# Tuning a minibinder against a LytTR family regulator

The target is a LytTR family transcriptional regulator from Bacteroidota.

Target sequence: MIHISRSLPLPRPELVIRLESDASYTNIYYKNQPRPVLMSRTLLHFQRGLPSFWRVSKSALVNPAYVVGIVREDKKYYVRMTDDTLVLIARRRQEETLAALKAISQSD

Starting binder sequence: QGKKYSEKALNKLYDLAEELVEDRDIKGGFQLLANFAYMGDEEAIRYVLESELSREEKEEILKKLKEIEEEVEDEEVKRMVREIMEEVEKELQ

Structure prediction before any mutation:
């Protein structure tokens, strides 16, 4: 039986690949799901309840468990997810995101 | 795969919910229920019903599910809708 903690901001956070801001709402992308779920919560709400996720921009929160790597293109940096989505890393978030990825790749 | 329903059925249910459900909070709850029904994840369904939806929201979702069941002709979508209705009805008693 899967234990779902009541303190979590959404069900089955271990299956969430990434979250994306949509105005005042958030799109939740679950692993192996064809459609995202739209929730009436801000991205900040989810960030507070998902401390292990990386806030890579104003509009994006990613689960490092589903990060494949970093892609650099034309002086911009993207996180590549396991579903091949490229998520732009905001300039002010680049240093910390690159450092976080380096830390997990060195621990394998 | 290990999904309980086809991707086509899930997409159809999402599309119908988009057409018939105006409230975004209700729509999000509907999408979570459909998502986890598709996965066959009953524990996640119960979590959504217990933790994410008010009684009033559950009643509205049930009303919309009944409308969808009557309107849809696809038997797989009907079965998917009936499963979700049963779980909502259990929670509402």
């Amino acid at each position: 039986m899967i234990h779902i903690s009541r303190s979590l901001p959404l069900p089955r956070p271990e299956l969430v690949i990434r979250l994306e801001s949509d105005a005042s709402y958030t799109n939740i992308y679950y692993k192996n799901q064809p459609r995202p779920v739209l929730m009436s919560r801000t991205l900040l709400h989810f960030q507070r309840g998902l401390p292990s996720f990386w806030r890579v921009s104003k509009s994006a929160l990613v689960n490092p468990a589903y990060v494949v790597g970093i892609v650099r293109e034309d002086k911009k940096y993207y996180v590549r997810m396991t579903d091949d989505t490229l998520v732009l890393i905001a300039r002010r978030r680049q240093e910390e995101t690159l450092a976080a990825l380096k830390a997990i790749s060195q621990s394998d | 795969q290990g999904k309980k329903y086809s991707e086509k059925a899930l997409n159809k249910l999402y599309d119908l919910a988009e057409e018939l459900v105006e409230d975004r909070d209700i729509k999000g709850g509907f999408q979570l229920l459909a998502n986890f029904a598709y996965m066959g994840d009953e524990e996640a369904i119960r979590y959504v019903l217990e933790s994410e939806l008010s009684r009033e929201e559950k009643e509205e979702i049930l009303k919309k599910l009944k409308e969808i069941e009557e309107e849809v002709e696809d038997e797989e979508v009907k079965r998917m809708v009936r499963e979700i209705m049963e779980e909502v009805e259990k929670e509402l008693q």

All structures and outcomes described here are computed predictions, not experimental measurements.

## Helix 2 and the margins of the interface

The first mutant carries G28F in binder helix 2 and is predicted to bind more weakly than the starting design, our initial baseline. G28 lies just within reach of target strand residues V37 and L38. With phenylalanine there, the binder cannot be placed reliably, perhaps because the ring lacks room.

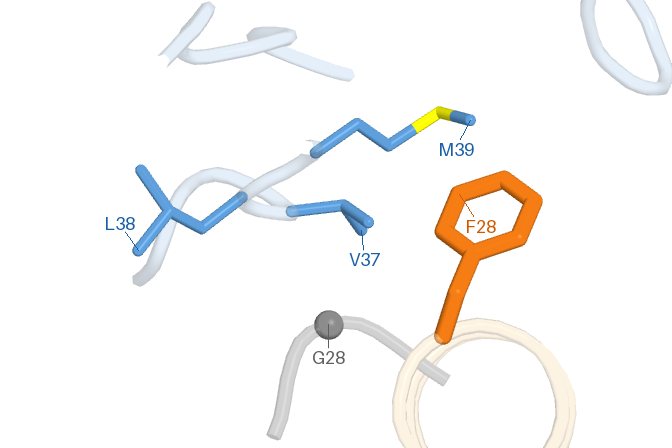
Binder substitution G28F near target V37, L38 and M39, with the old side chain gray, the new one orange and target residues blue. The close-ups each come from a single predicted structure, whose polar contacts are dashed; only those that persist from model to model count as bonds in the text.

E43K, in helix 3, also weakens predicted binding. Neither side chain holds a steady target contact, but binder Y47 loses its hydrogen bond to the backbone of target L8. The charge reversal may disturb this edge indirectly.

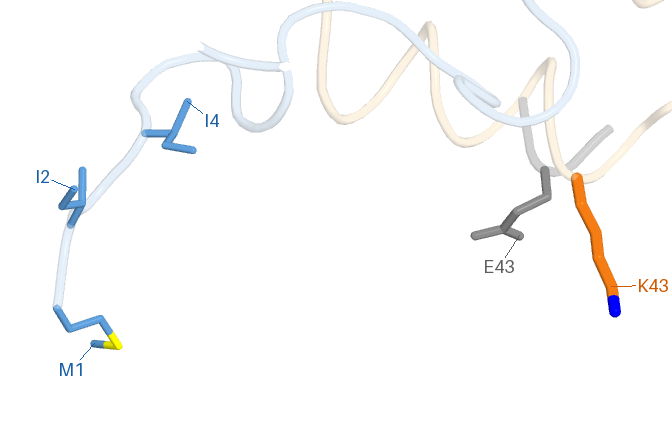
Binder substitution E43K with target M1, I2 and I4.

With E50P in the same helix, the binder is predicted to bind more weakly. E50 has no lasting target partner, whereas P50 makes a backbone hydrogen bond to target R6. However, binder Y47 again loses its bond to target L8, possibly because proline distorts the helix.

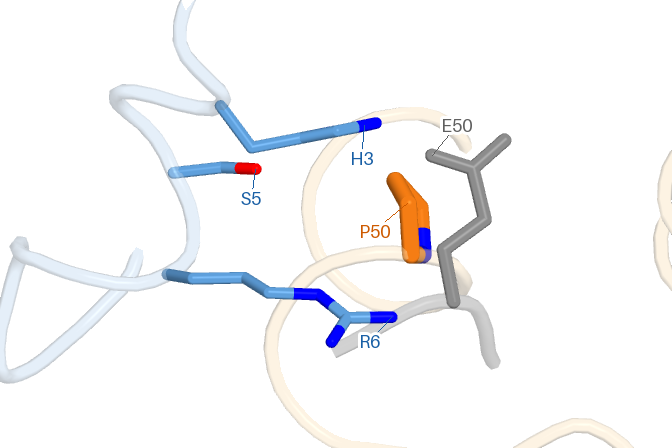
Binder substitution E50P with target H3, S5 and R6.

Combining E18F in helix 1 with M39A in helix 2 gives far weaker predicted binding. In the baseline, binder E18 makes no steady contact, while binder M39 rests against target Q33. Alanine may give up that packing, but the modelled complex is too uncertain to tell, and neither substitution is tested alone.

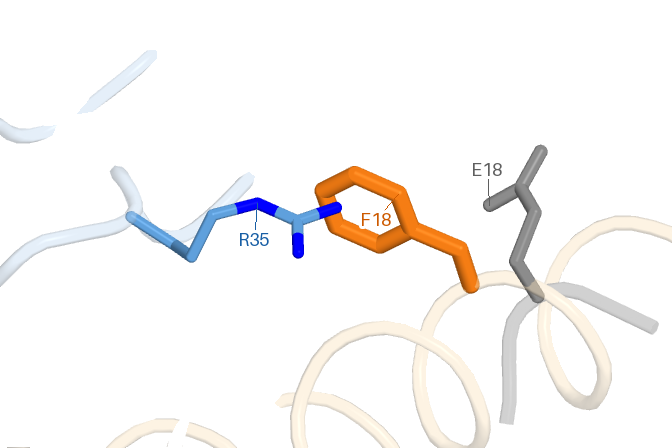
Binder substitution E18F near target R35, with the mutant laid onto the earlier design's pose.

The mutant pairing D41I, in a loop, with E50A is predicted to bind much more weakly. Binder D41 forms a salt bridge with target R12, which isoleucine cannot make, while E50 has no steady contact to lose. The missing charge is a plausible cause, though the substitutions come together and yield no dependable pose.

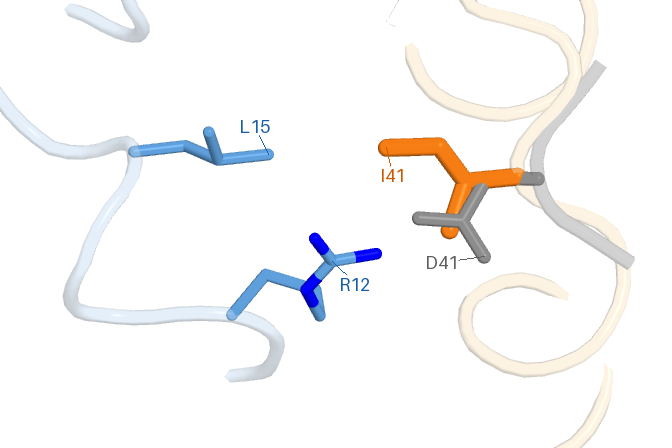
Binder substitution D41I with target R12 and L15.

K3E together with E43K is predicted to bind more weakly. Binder K3, in the opening loop, only grazes target N32, and the mutant's placement is uncertain. Because E43K is unfavorable by itself, the effect of K3E remains unknown.

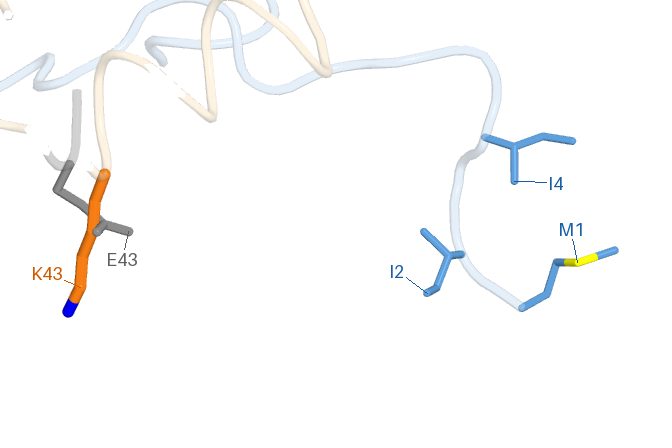
Binder substitution E43K, from the double mutant, with target M1, I2 and I4.

## Along the target's Q33 to M39 segment

N11D, in helix 1, leaves predicted binding about the same. A hydrogen bond to target R35 becomes a salt bridge. The added attraction may be offset by the cost of drawing a charged group away from water, and the starting design remains the baseline.

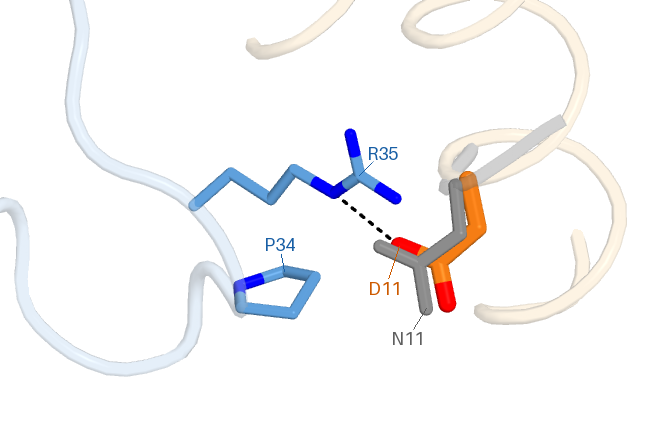
Binder substitution N11D with target P34 and R35.

The E52F mutant, altered in helix 3, is predicted to bind more tightly. Glutamate only brushes target P9, L10 and M39, whereas phenylalanine settles against that methionine. An aromatic ring probably suits this nonpolar patch better than a charge, even though binder L32 loses its own contact with target M39. E52F joins the baseline.

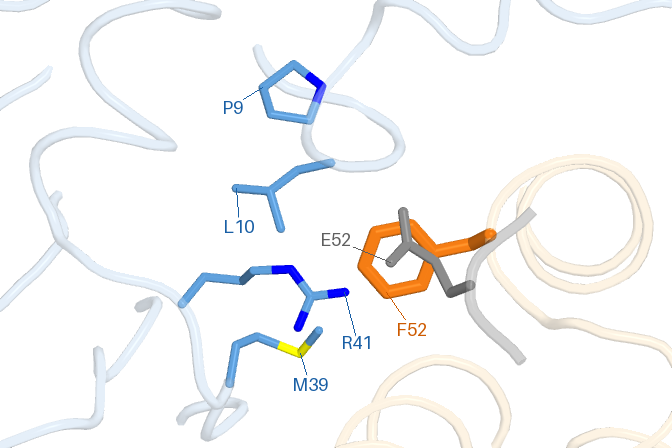
Binder substitution E52F with target P9, L10, M39 and R41.

On this new baseline, N35T in helix 2 makes no appreciable difference to predicted binding. Threonine still touches target Q33 but gives up the hydrogen bond to it, and binder Y14 loses its bond to the backbone of target P36. New packing of binder Y38 against target Q33, and binder M39 against target L15, may compensate. N35 stays.

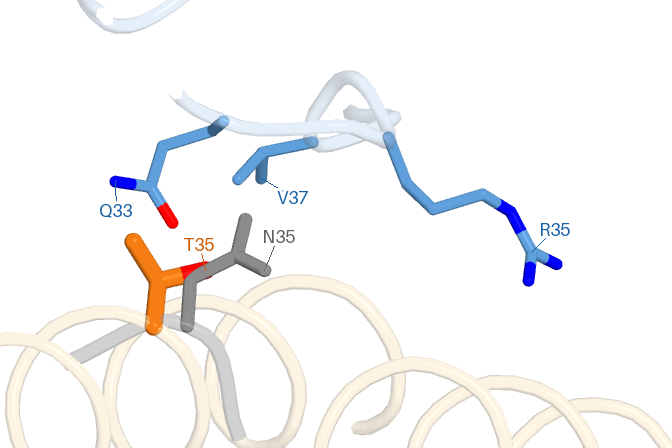
Binder substitution N35T with target Q33, R35 and V37.

R24D and Q31F, both in helix 2, together weaken predicted binding. Binder position 24 stays against target Y25 and gains a hydrogen bond to it, but loses contact with target S40. Binder Q31 touches target V37 and hydrogen-bonds to the backbone of target L38, whereas F31 simply leans on L38. Binder L32 also regains target M39. The lost backbone bond may outweigh the gains, but the two substitutions cannot be judged separately.

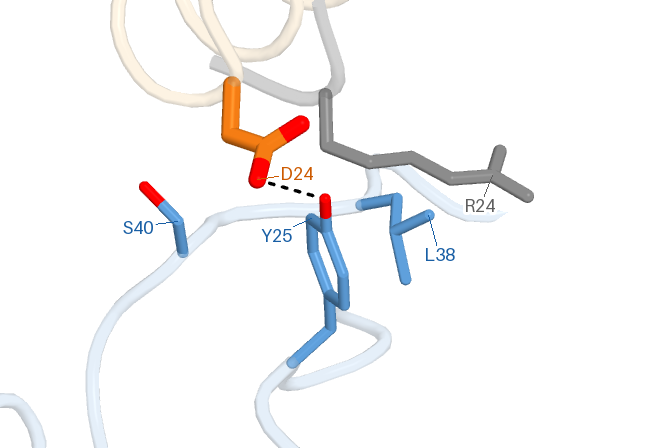
Binder substitution R24D with target Y25, L38 and S40.

When N11D is paired with R46M in helix 3, the binder is predicted to bind far more weakly. D11 again forms a salt bridge with target R35, and position 46 has no steady target contact before or after. The losses lie elsewhere: binder E7 leaves target P34, binder Y14 loses its bond to the target P36 backbone, and binder E43 loses a salt bridge with target R12. Since N11D was neutral on the earlier baseline, suspicion falls on R46M or the combination.

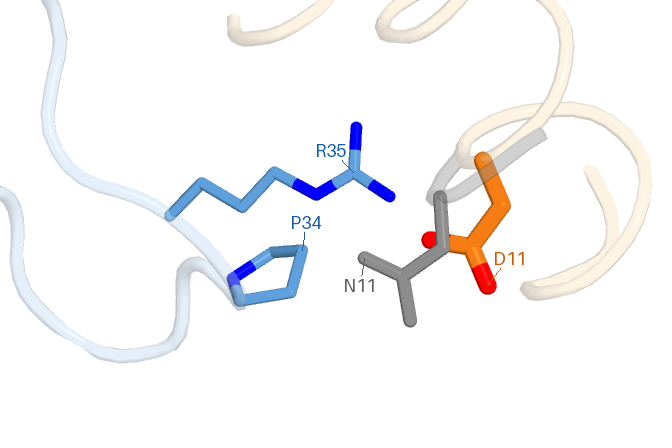
Binder substitution N11D, from the double mutant, with target P34 and R35.

G28I makes predicted binding much weaker. The baseline glycine sits lightly against target V37, L38 and M39, and no reliable arrangement emerges with isoleucine. Its branched side chain may hold helix 2 away from the target strand.

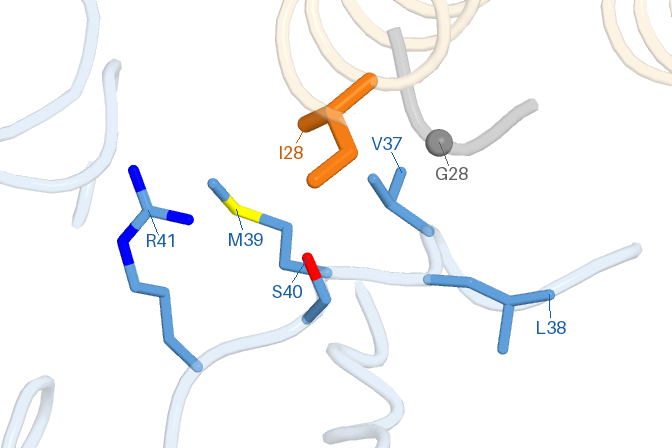
Binder substitution G28I with target V37, L38, M39, S40 and R41.

E7Y, in helix 1, gives a mutant predicted to bind more weakly. Tyrosine lies against target P34 as glutamate does, but binder Y38 loses its contact with that proline. The two tyrosines may compete for the same small surface.

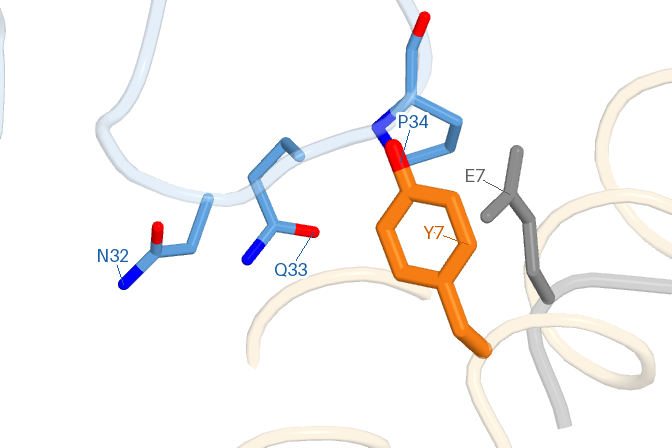
Binder substitution E7Y with target N32, Q33 and P34.

With G28L, the binder is predicted to bind far more weakly. Glycine's close approach to the target strand again gives way to an uncertain pose. Phenylalanine, isoleucine and leucine differ in shape yet are all disfavored, which suggests that bulk is the problem.

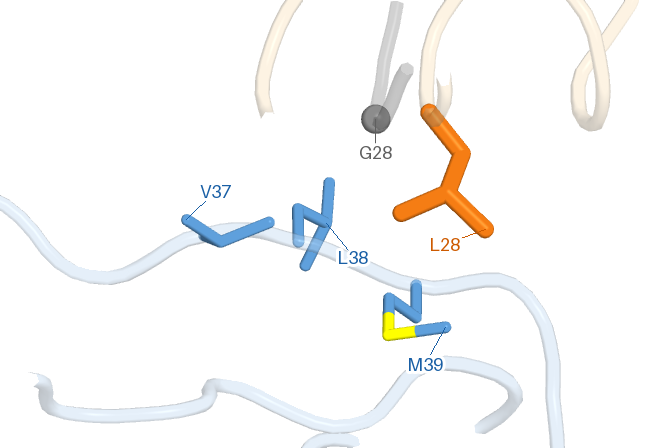
Binder substitution G28L with target V37, L38 and M39.

## The outer helices and the face toward the target strand

K58A in helix 4, combined with M80F in helix 5, lowers predicted affinity. Neither position engages the target steadily in either design, so the contacts do not explain this result.

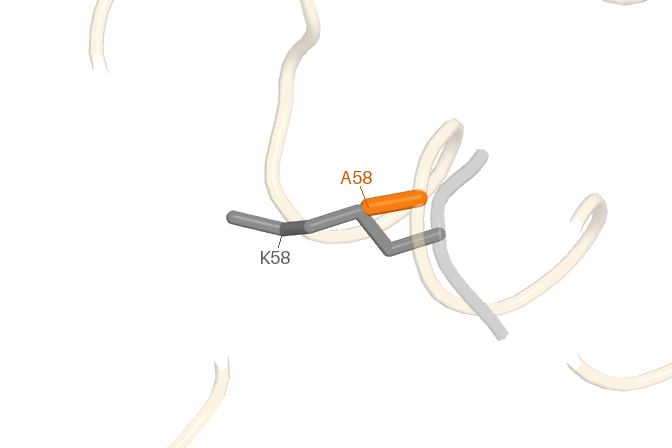
Binder substitution K58A, with no target residue close enough to be drawn.

The mutant carrying L32Q in helix 2 and K64F in helix 4 is predicted to bind more tightly. Binder L32 nestles against target P11, Y30 and V37. Q32 instead lies along target V37 and M39 and hydrogen-bonds to the backbone of target L38, while position 64 makes no steady contact either way.

The pose also shifts. Binder R24 gains a salt bridge with target D22, binder D25 trades its bonds to target S40 and R41 for packing and a hydrogen bond with target Y25, and binder Q31 leaves target V37. Glutamine's ability to pair its amide with a strand backbone is a plausible explanation, but K64F may contribute. Both substitutions enter the baseline.

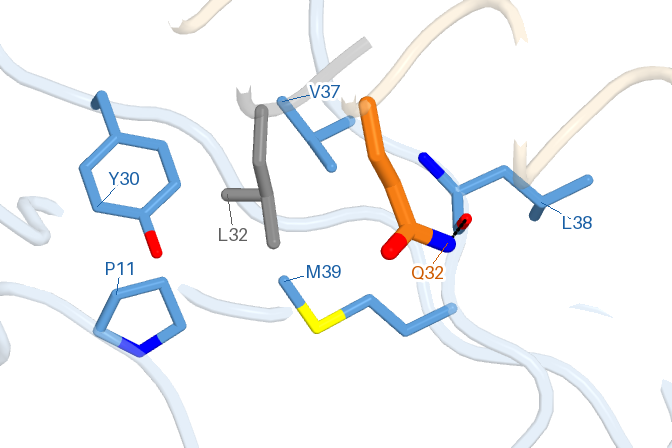
Binder substitution L32Q with target P11, Y30, V37, L38 and M39.

L10F, in helix 1, tightens predicted binding further. Leucine contacts target P34, while phenylalanine reaches both P34 and R35. The broad ring probably covers more of the proline and the arginine's long side chain. L10F is carried forward.

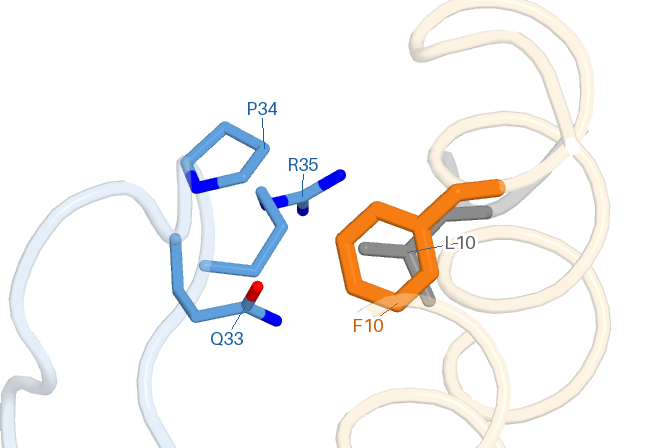
Binder substitution L10F with target Q33, P34 and R35.

The Q32E mutant is predicted to bind much more weakly. Glutamate keeps contact with target V37 but loses target M39 and the L38 backbone bond, instead touching and hydrogen-bonding to target Y30. As the pose shifts, binder R24 loses target D22 and Y25, binder D25 swaps its bond to Y25 for target S40 and R41, and binder F36 meets target L15. Charged glutamate cannot donate a hydrogen bond as glutamine does, which may explain why so similar a shape fares so differently.

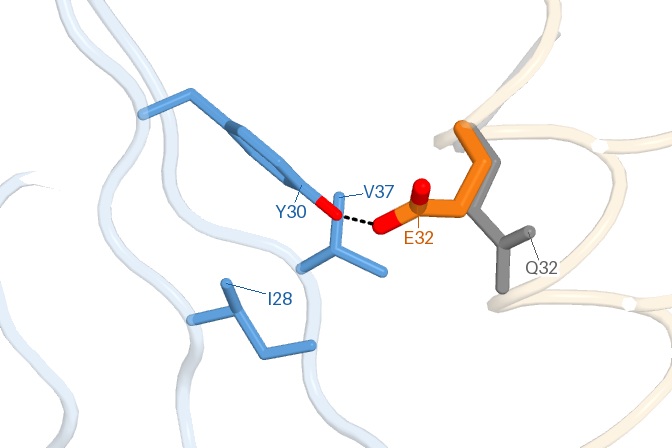
Binder substitution Q32E with target I28, Y30 and V37, with the old binder laid onto the new pose.

## The interface as a whole

The best design carries L10F, L32Q, E52F and K64F, and is predicted to bind far more tightly than the starting design, with a confidently modelled interface.

Final binder sequence: QGKKYSEKAFNKLYDLAEELVEDRDIKGGFQQLANFAYMGDEEAIRYVLESFLSREEKEEILKFLKEIEEEVEDEEVKRMVREIMEEVEKELQ

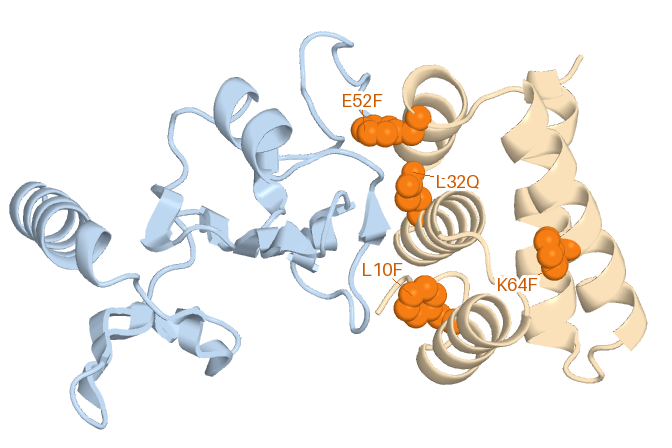
The final complex, with the target pale blue, the binder pale orange and side chains that differ from the start as orange spheres.

The predictions favor a binder that follows the target's Q33 to M39 segment closely. They prefer phenylalanine at binder position 10, against target P34 and R35, and at position 52, against target M39 and R41. At position 32 they favor a neutral amide that reaches the target L38 backbone, although its advantage over leucine is seen only alongside K64F. At position 28, glycine is preferred to every larger residue tried.

Other modelled contacts support this core. Among the aromatic residues, binder Y14 and Y38 line target Q33 to P36, binder F36 covers target P11 and Y30, and binder Y47 bonds to the backbone of target L8 and L10. Among the charged ones, binder D15 and D41 pair with target R35 and R12, while binder R24 and D25 engage the target's D22 and Y25 patch.

The predictions argue against bulk at binder position 28, a negative charge at 32, tyrosine at 7, lysine at 43 and proline at 50. With less certainty, because the evidence comes from paired substitutions, they also favor keeping binder R24, Q31, M39, D41 and R46.